# Side-chain replacements in a minibinder for a Thalassospira UPF0102 protein

The target is UPF0102 protein SAMN05428964_102431, from Thalassospira.

Target sequence: MKSGRTARNAGIYERRKAERTGRRAEWVCTLWLRLCGYRILATRFRCPVGEIDIIAQKGNLIAAVEVKNRRNIYDALNALRPKQQQRIARALSTFATRIGHHGDLRFDIIAISNGWRLKHLKNAWML

Starting binder sequence: DNENEPLSPPRIRRVVELGKAFLRMAKEAEDPGGPKFVEYSRIAREIIAEPTSENVNAFKRFMLD

Predicted complex (target, then binder):
């Protein structure tokens, strides 16, 4: 078995690289949203009923944005299971209640690949 | 939505800040000389120098390609 100190060090390195890649992809998505006029209200929002990658606001609309590392939007949609959709919806409702938001809510997906090539699907579910 | 309209003063400040933040990230990236980072850095510098709707839209288009 090839699990030793060298394998452990490679695992730590790969995990840290994956963390940097994930943070960079999320940052690029926040850049896109900010260029589109959104204000970022939270990243990696967590509560007991669920979690949301990015919460962004534009006017009276607050969107929960799920980031999927996929080449295209169809693969991103397929990667988002119904139970995860429900958890995101519950988490966004919790967030909106906490900040007293009574305006529109929306659920989006961003498929991002190669660090910054992206597709943004608005109203990805609940349509 | 604001593709052809002049940017408002608060929006101008935000997009200039975004351009500067992108340049800082590009300098710290593992591949700062990669062709996509080079192109996006050039466009970000254009936004900082001339924060117009046209330059913002150009950056958005590159992110979609």
């Amino acid at each position: 078995m090839k699990s030793g100190r060298t394998a452990r060090n490679a695992g730590i390195y790969e995990r840290r690289k994956a963390e940097r890649t994930g943070r960079r992809a999320e940052w690029v998505c926040t850049l896109w949203l900010r260029l589109c006029g959104y204000r970022i209200l939270a990243t990696r929002f967590r509560c007991p009923v669920g979690e949301i990658d990015i919460i962004a606001q534009k006017g009276n609309l607050i969107a929960a944005v799920e980031v999927k590392n996929r080449r295209n939007i169809y693969d991103a949609l397929n990667a988002l299971r119904p139970k995860q959709q429900q958890r995101i919806a519950r988490a966004l409702s919790t967030f909106a209640t906490r900040i007293g938001h009574h305006g529109d809510l929306r659920f989006d997906i961003i498929a991002i690949s190669n660090g910054w090539r992206l597709k943004h699907l608005k109203n990805a579910w609940m349509l | 939505d604001n593709e052809n309209e002049p940017l408002s003063p608060p929006r101008i400040r935000r997009v200039v800040e975004l351009g500067k933040a992108f340049l800082r990230m590009a300098k710290e990236a593992e591949d700062p000389g990669g062709p996509k980072f080079v192109e996006y850095s050039r466009i970000a510098r254009e936004i900082i120098a001339e924060p117009t709707s046209e330059n913002v839209n150009a950056f958005k288009r590159f992110m979609l390609d």

All structures and outcomes here come from computation, not from experiment.

## The third helix and the loops

Q: The starting binder is the first parent sequence. What does K60R+L64M, in its third helix and tail, do?

A: It is predicted to destabilize the complex and is dropped. Binder Lys60 lies against target Trp32, Leu35 and Cys36, and binder Leu64 against target Trp32 and Leu118. The variant has no reliable modelled position. Both replacements preserve chemical character, so shape may matter at one site or both.

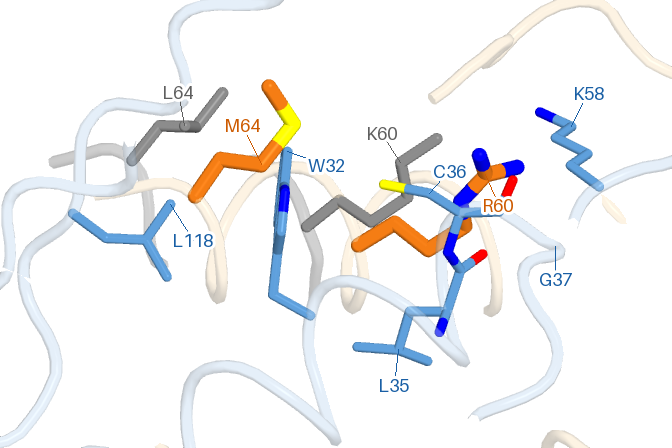
K60R+L64M is laid onto the parent's pose near target Trp32, Leu35, Cys36 and Leu118, with old side chains gray, new ones orange and target residues blue. Only one of the repeated predictions is pictured each time, with dashes for its possible hydrogen bonds; a bond that most other predictions lack is treated as absent in the text.

Q: How does E30D+M63V, which shortens side chains in a loop and the third helix, fare?

A: Computed binding goes down, and the parent stays. Binder Glu30 only grazes target Arg20 and Arg24, whereas binder Met63 nestles against target Val28, Leu31 and Trp32 and shares a backbone hydrogen bond with target Leu118. Valine is shorter and less suited to a helix, but the variant cannot be placed with confidence, so this explanation is tentative.

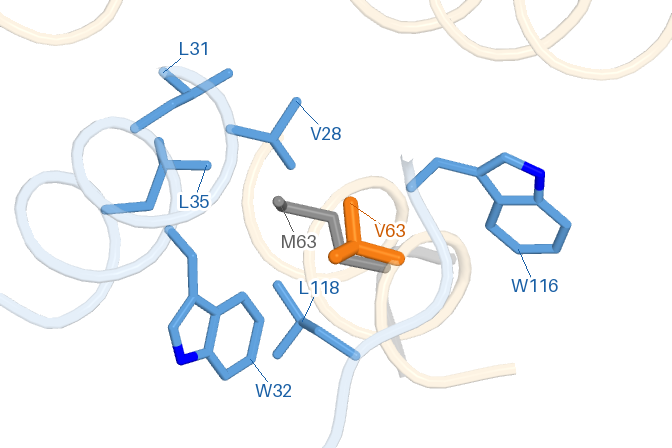
M63V is shown with target Val28, Leu31, Trp32 and Leu118.

Q: What follows from G34H, in the loop before the second helix?

A: It comes out behind in the prediction and is not kept. Binder Gly34 has no consistent target contact and the variant's placement is uncertain, so the contacts do not explain the result.

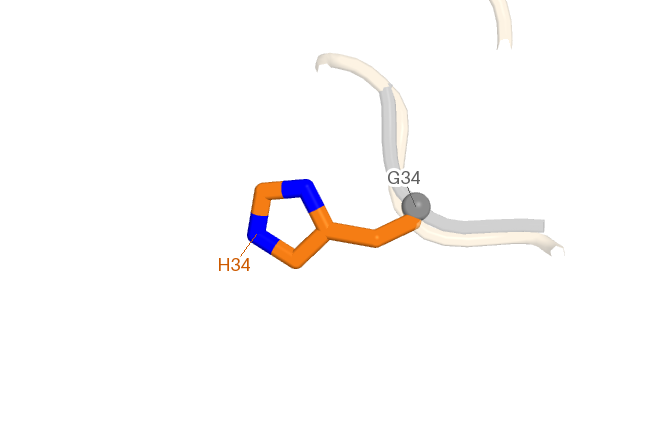
G34H is shown with no target residue close enough to draw.

Q: What is the effect of F59L, trading a ring for a smaller branched side chain in the third helix?

A: Computed binding goes up sharply, and F59L enters the parent sequence. Binder Phe59 touches target Leu31 and Leu35, while Leu59 keeps only the latter. Binder Phe22 also loses target Trp27, and binder Met63 loses target Leu31. These losses do not explain the gain, though leucine may fit more comfortably against this hydrophobic target helix.

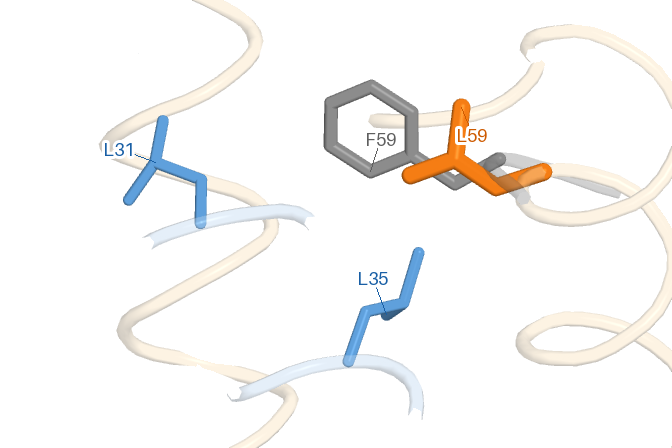
F59L appears beside target Leu31 and Leu35.

## Where the first and third helices meet the target

Q: How does L18W+M63V, enlarging a first-helix side chain and shrinking a third-helix one, compare?

A: It comes out far behind in the prediction and is discarded. Binder Leu18 rests on target Leu31, Arg34 and Leu35, while binder Met63 still meets target Trp32 and Leu118. Tryptophan might crowd the first site and valine underfill the second, but there is no dependable structure to check.

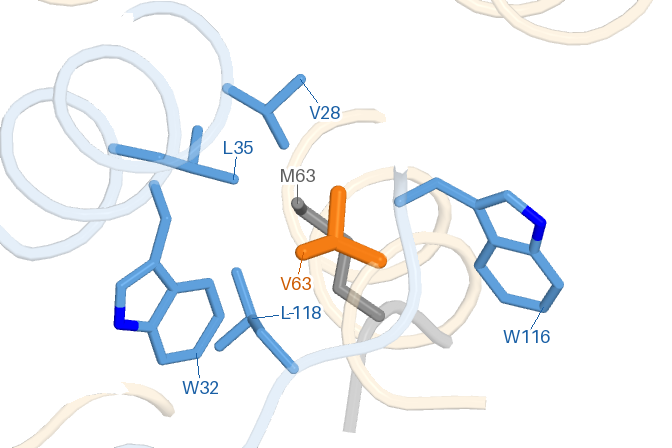
M63V is drawn among target Val28, Trp32, Leu35 and Leu118.

Q: What about E28L+M63E, which removes a charge from the first helix and adds one to the third?

A: This pair is predicted to destabilize the complex greatly, so the parent stands. Binder Glu28 merely brushes target Arg24. The variant's geometry is unresolved, but a carboxylate would plausibly be a poor substitute for binder Met63 against the ring of target Trp32.

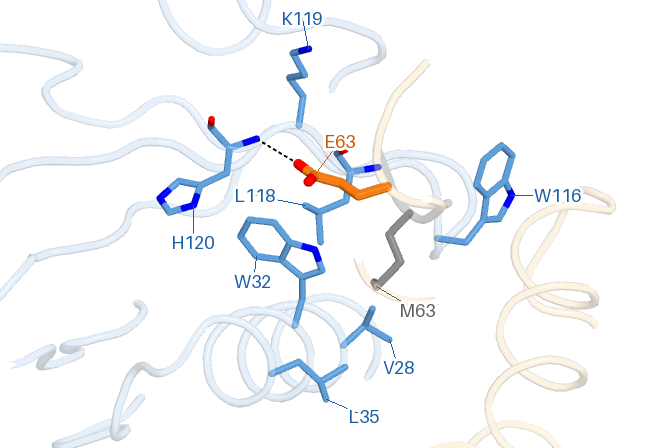
M63E is shown near target Trp32, Leu35, Trp116 and Leu118.

Q: Which way does L18Y+M63D move the prediction?

A: Computed binding goes down steeply, and neither replacement is kept. The model offers no trustworthy arrangement. Burying aspartate where binder Met63 meets target Trp32 would mean stripping water from a charge, and tyrosine may be too large for binder Leu18's place by target Leu31 and Leu35. Either could be responsible.

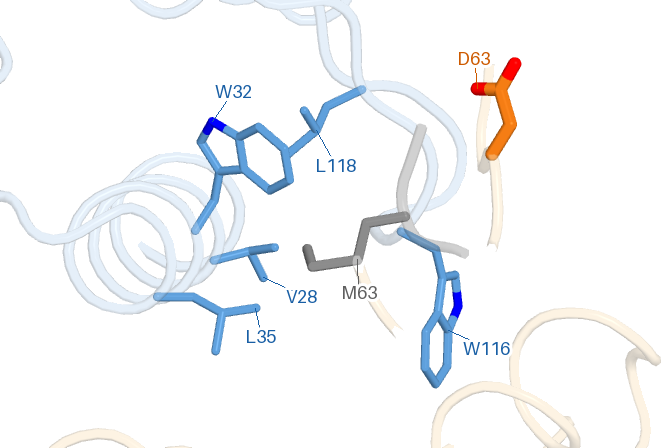
M63D is laid onto the parent's pose beside target Val28, Trp32 and Leu118.

Q: What happens with A29E+K60N, just after the first helix and within the third?

A: The variant falls far behind in the prediction and is set aside. Binder Ala29 hardly reaches target Arg24, whereas binder Lys60 lies along target Trp32, Leu35 and Cys36. Lysine's long hydrocarbon stem can cover nonpolar surface that short, polar asparagine cannot. That may contribute, although the variant's own contacts are uncertain.

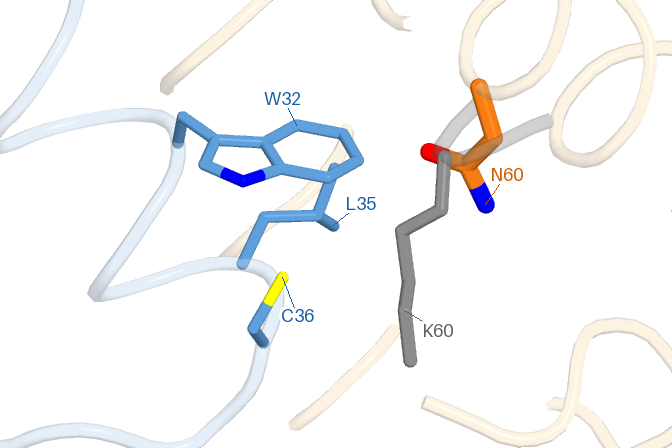
K60N appears with target Trp32, Leu35 and Cys36.

Q: What comes of F22V+F37W, with less bulk in the first helix and more in the second?

A: It is predicted to stabilize the complex greatly, and both replacements join F59L in the parent sequence. Binder Phe22 touches target Leu31 and Leu35, and Val22 keeps Leu31. Binder Phe37 has no lasting contact going into this round, and Trp37 just reaches target Arg24. Meanwhile, binder Met63 regains target Val28 and Leu31. The pair may let the helices settle more snugly, but neither replacement can be credited alone.

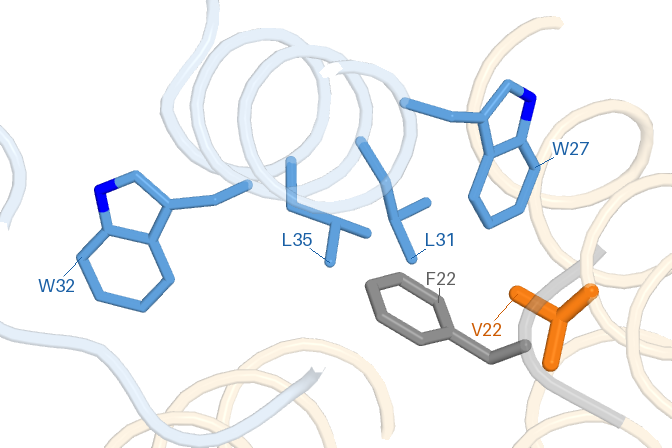
F22V is shown with target Trp27, Leu31, Trp32 and Leu35.

Q: How does the first helix respond to the two tyrosines of L18Y+M25Y?

A: Computed binding goes down a long way, leaving the parent in place. Binder Tyr18 retains target Leu31 and Arg34 but loses Leu35. Binder Tyr25 keeps methionine's contact with target Trp27 and adds Arg24. Rigid rings with polar tips may follow this surface less well than the aliphatic side chains they replace.

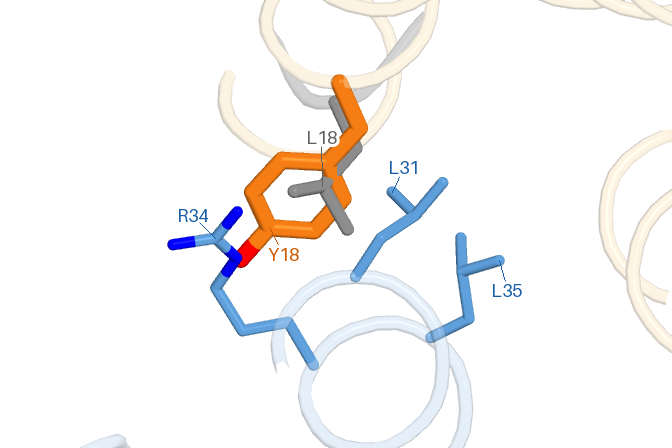
L18Y is drawn beside target Leu31, Arg34 and Leu35.

## The chain ends and the target's strand

Q: What does M63F+D65Q do at the binder's C-terminal end?

A: It is predicted to destabilize the complex markedly and is dropped. Binder Phe63 keeps methionine's contacts and adds packing against target Leu35 and Leu118. However, binder Gln65 lacks Asp65's backbone hydrogen bond to target Arg117, and binder Leu64 loses target Leu118. The loosened tail may outweigh the ring's wider reach.

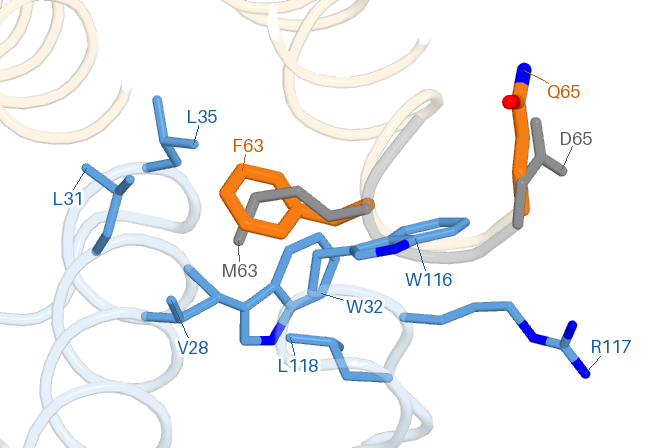
M63F+D65Q is shown with target Trp32, Trp116, Arg117 and Leu118.

Q: And D1L+M63W, at opposite ends of the binder?

A: This round comes out far behind in the prediction, and the parent remains. Binder Leu1 loses Asp1's faint touch on target Leu35. Binder Trp63 reaches target Leu35 and Trp116 but leaves Leu31, and hydrogen bonds to the backbone of target Trp116 instead of Leu118. Although binder Met25 and Trp37 gain contacts, binder Leu18 and Val22 lose target Leu31, and binder Arg11 loses its bond to target Leu35. The large indole may push the first helix out of position.

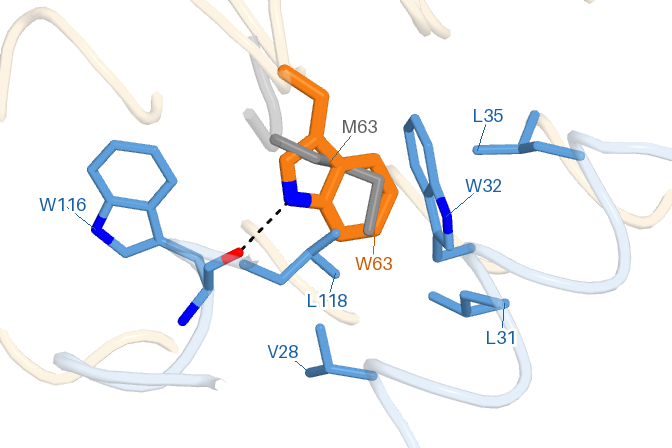
M63W appears among target Leu31, Trp32, Leu35, Trp116 and Leu118.

## The second helix and the interface rim

Q: What is the result of G34H+K36M, around the start of the second helix?

A: Computed binding goes up, and both replacements are carried forward. Unlike glycine, binder His34 leans on target Trp116. Binder Met36 keeps lysine's contact with that tryptophan and adds target Arg117. Binder Glu30 gains a salt bridge with target Arg20 and binder Val22 meets target Trp27, while binder Leu64 loses target Leu118.

Removing a positive charge near target Arg117 may help. G34H alone comes out behind in the prediction on the starting binder, so any benefit from histidine seems to depend on its surroundings.

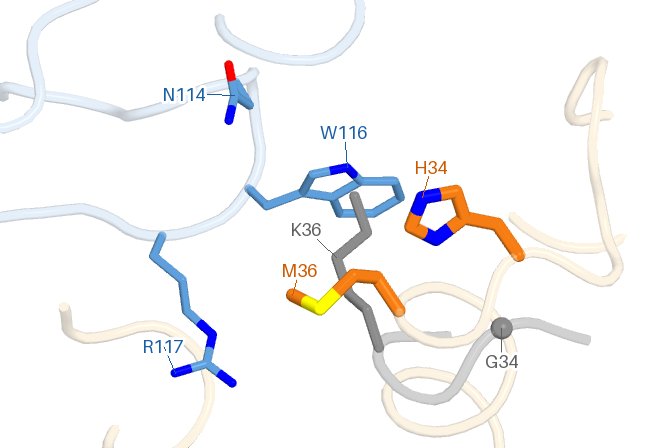
G34H+K36M is shown beside target Asn114, Trp116 and Arg117.

Q: How does R11V, in the first helix, affect the complex?

A: Computed binding is about unchanged, and the parent keeps arginine. Binder Arg11 hydrogen bonds to the backbone of target Leu35, whereas Val11 makes no regular contact. Binder Arg14 now bonds to the backbone of target Arg34 and binder Asp65 rests against target Leu118, which may compensate.

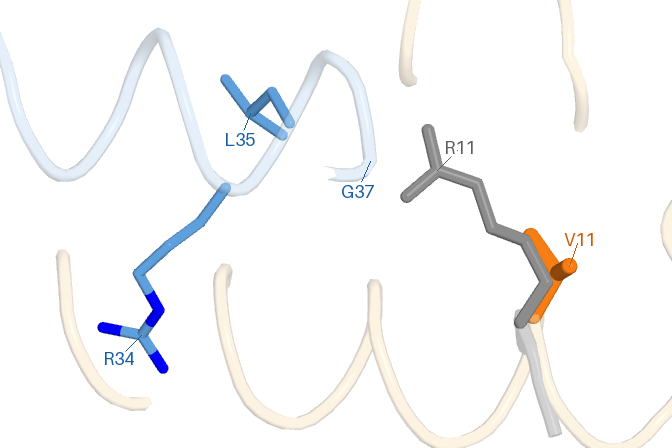
R11V is drawn near target Arg34, Leu35 and Gly37.

Q: What if E30W+W37I puts a tryptophan in the loop and takes one from the second helix?

A: The variant comes out roughly level in the prediction and is not adopted. Binder Trp30 gives up the salt bridge to target Arg20 but covers target Arg24, Trp27, Val28 and Trp116. In this parent, binder Trp37 touches target Arg24, Trp27 and Trp116, and Ile37 keeps only the last. Binder Arg11 and Tyr40 also gain hydrogen bonds to the target's backbone. One tryptophan appears to stand in for the other.

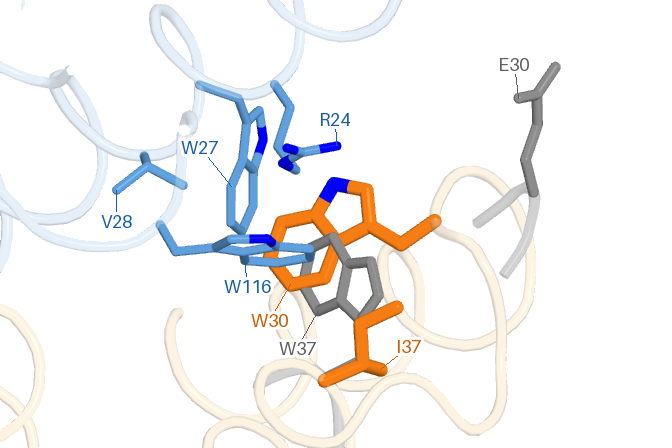
E30W+W37I is shown with the old binder laid onto the new pose, near target Arg24, Trp27, Val28 and Trp116.

Q: Where does M36E+M63Y, in the second and third helices, land?

A: It is predicted to destabilize the complex severely and is not kept. Binder Met36 lies against target Trp116 and Arg117, and binder Met63 against target Val28, Leu31 and Trp32. No reliable placement emerges for the variant. Glutamate may sacrifice nonpolar contact despite the nearby arginine, and tyrosine may be too bulky.

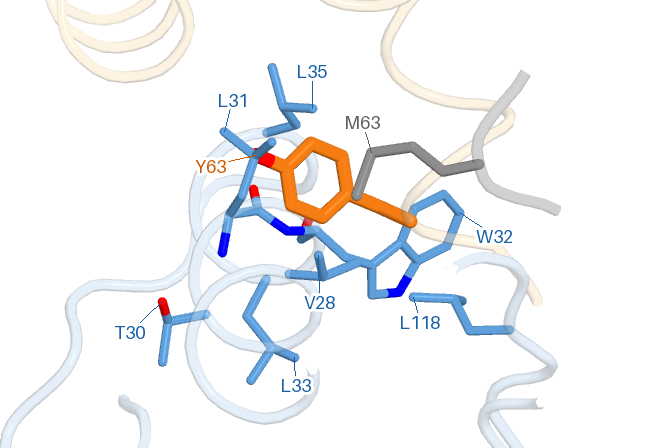
M63Y is laid onto the parent's pose among target Val28, Leu31, Trp32 and Leu118.

## What the target wants from a binder

The best design carries F22V+G34H+K36M+F37W+F59L. It comes out far ahead of the start in the prediction, with a confidently modelled interface.

Final binder sequence: DNENEPLSPPRIRRVVELGKAVLRMAKEAEDPGHPMWVEYSRIAREIIAEPTSENVNALKRFMLD

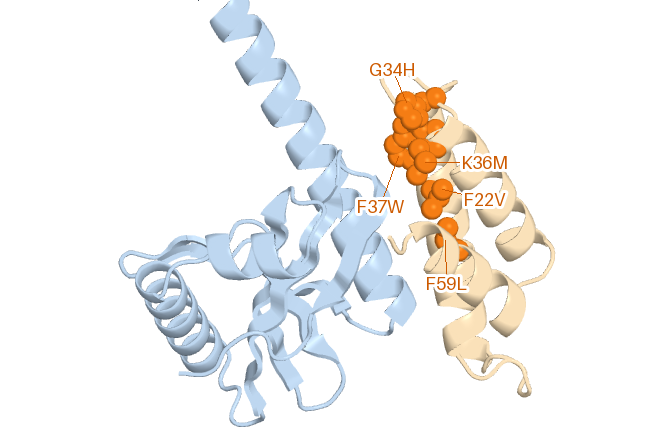
The whole final complex shows the target in pale blue and the binder in pale orange, with side chains that differ from the start as orange spheres.

The predictions favor moderately sized aliphatic side chains against the target helix bearing Val28, Leu31, Trp32 and Leu35. Binder Leu18, Val22, Leu59 and Met63 supply them, joined by the stem of Lys60. Of these, only Leu59 is supported by a replacement made alone.

Around target Trp116 and Arg117, the predictions favor aromatic or nonpolar groups, here binder His34, Met36, Trp37 and Tyr40. The binder's C-terminal backbone adds hydrogen bonds to target Arg117 and Leu118. A tryptophan covering target Arg24 and Trp27 can apparently come from binder position 30 or 37, and binder Arg11 can give way to valine with little predicted change.

The predictions discourage large rings at binder position 18, phenylalanine at 59, and exchanging Lys60 or Met63. Every variant with valine, an acid or an aromatic ring at binder position 63 comes out behind, though always alongside another replacement. Taken together, those rounds suggest that flexible, nonpolar methionine suits this site, and that touching more of the target need not improve computed binding.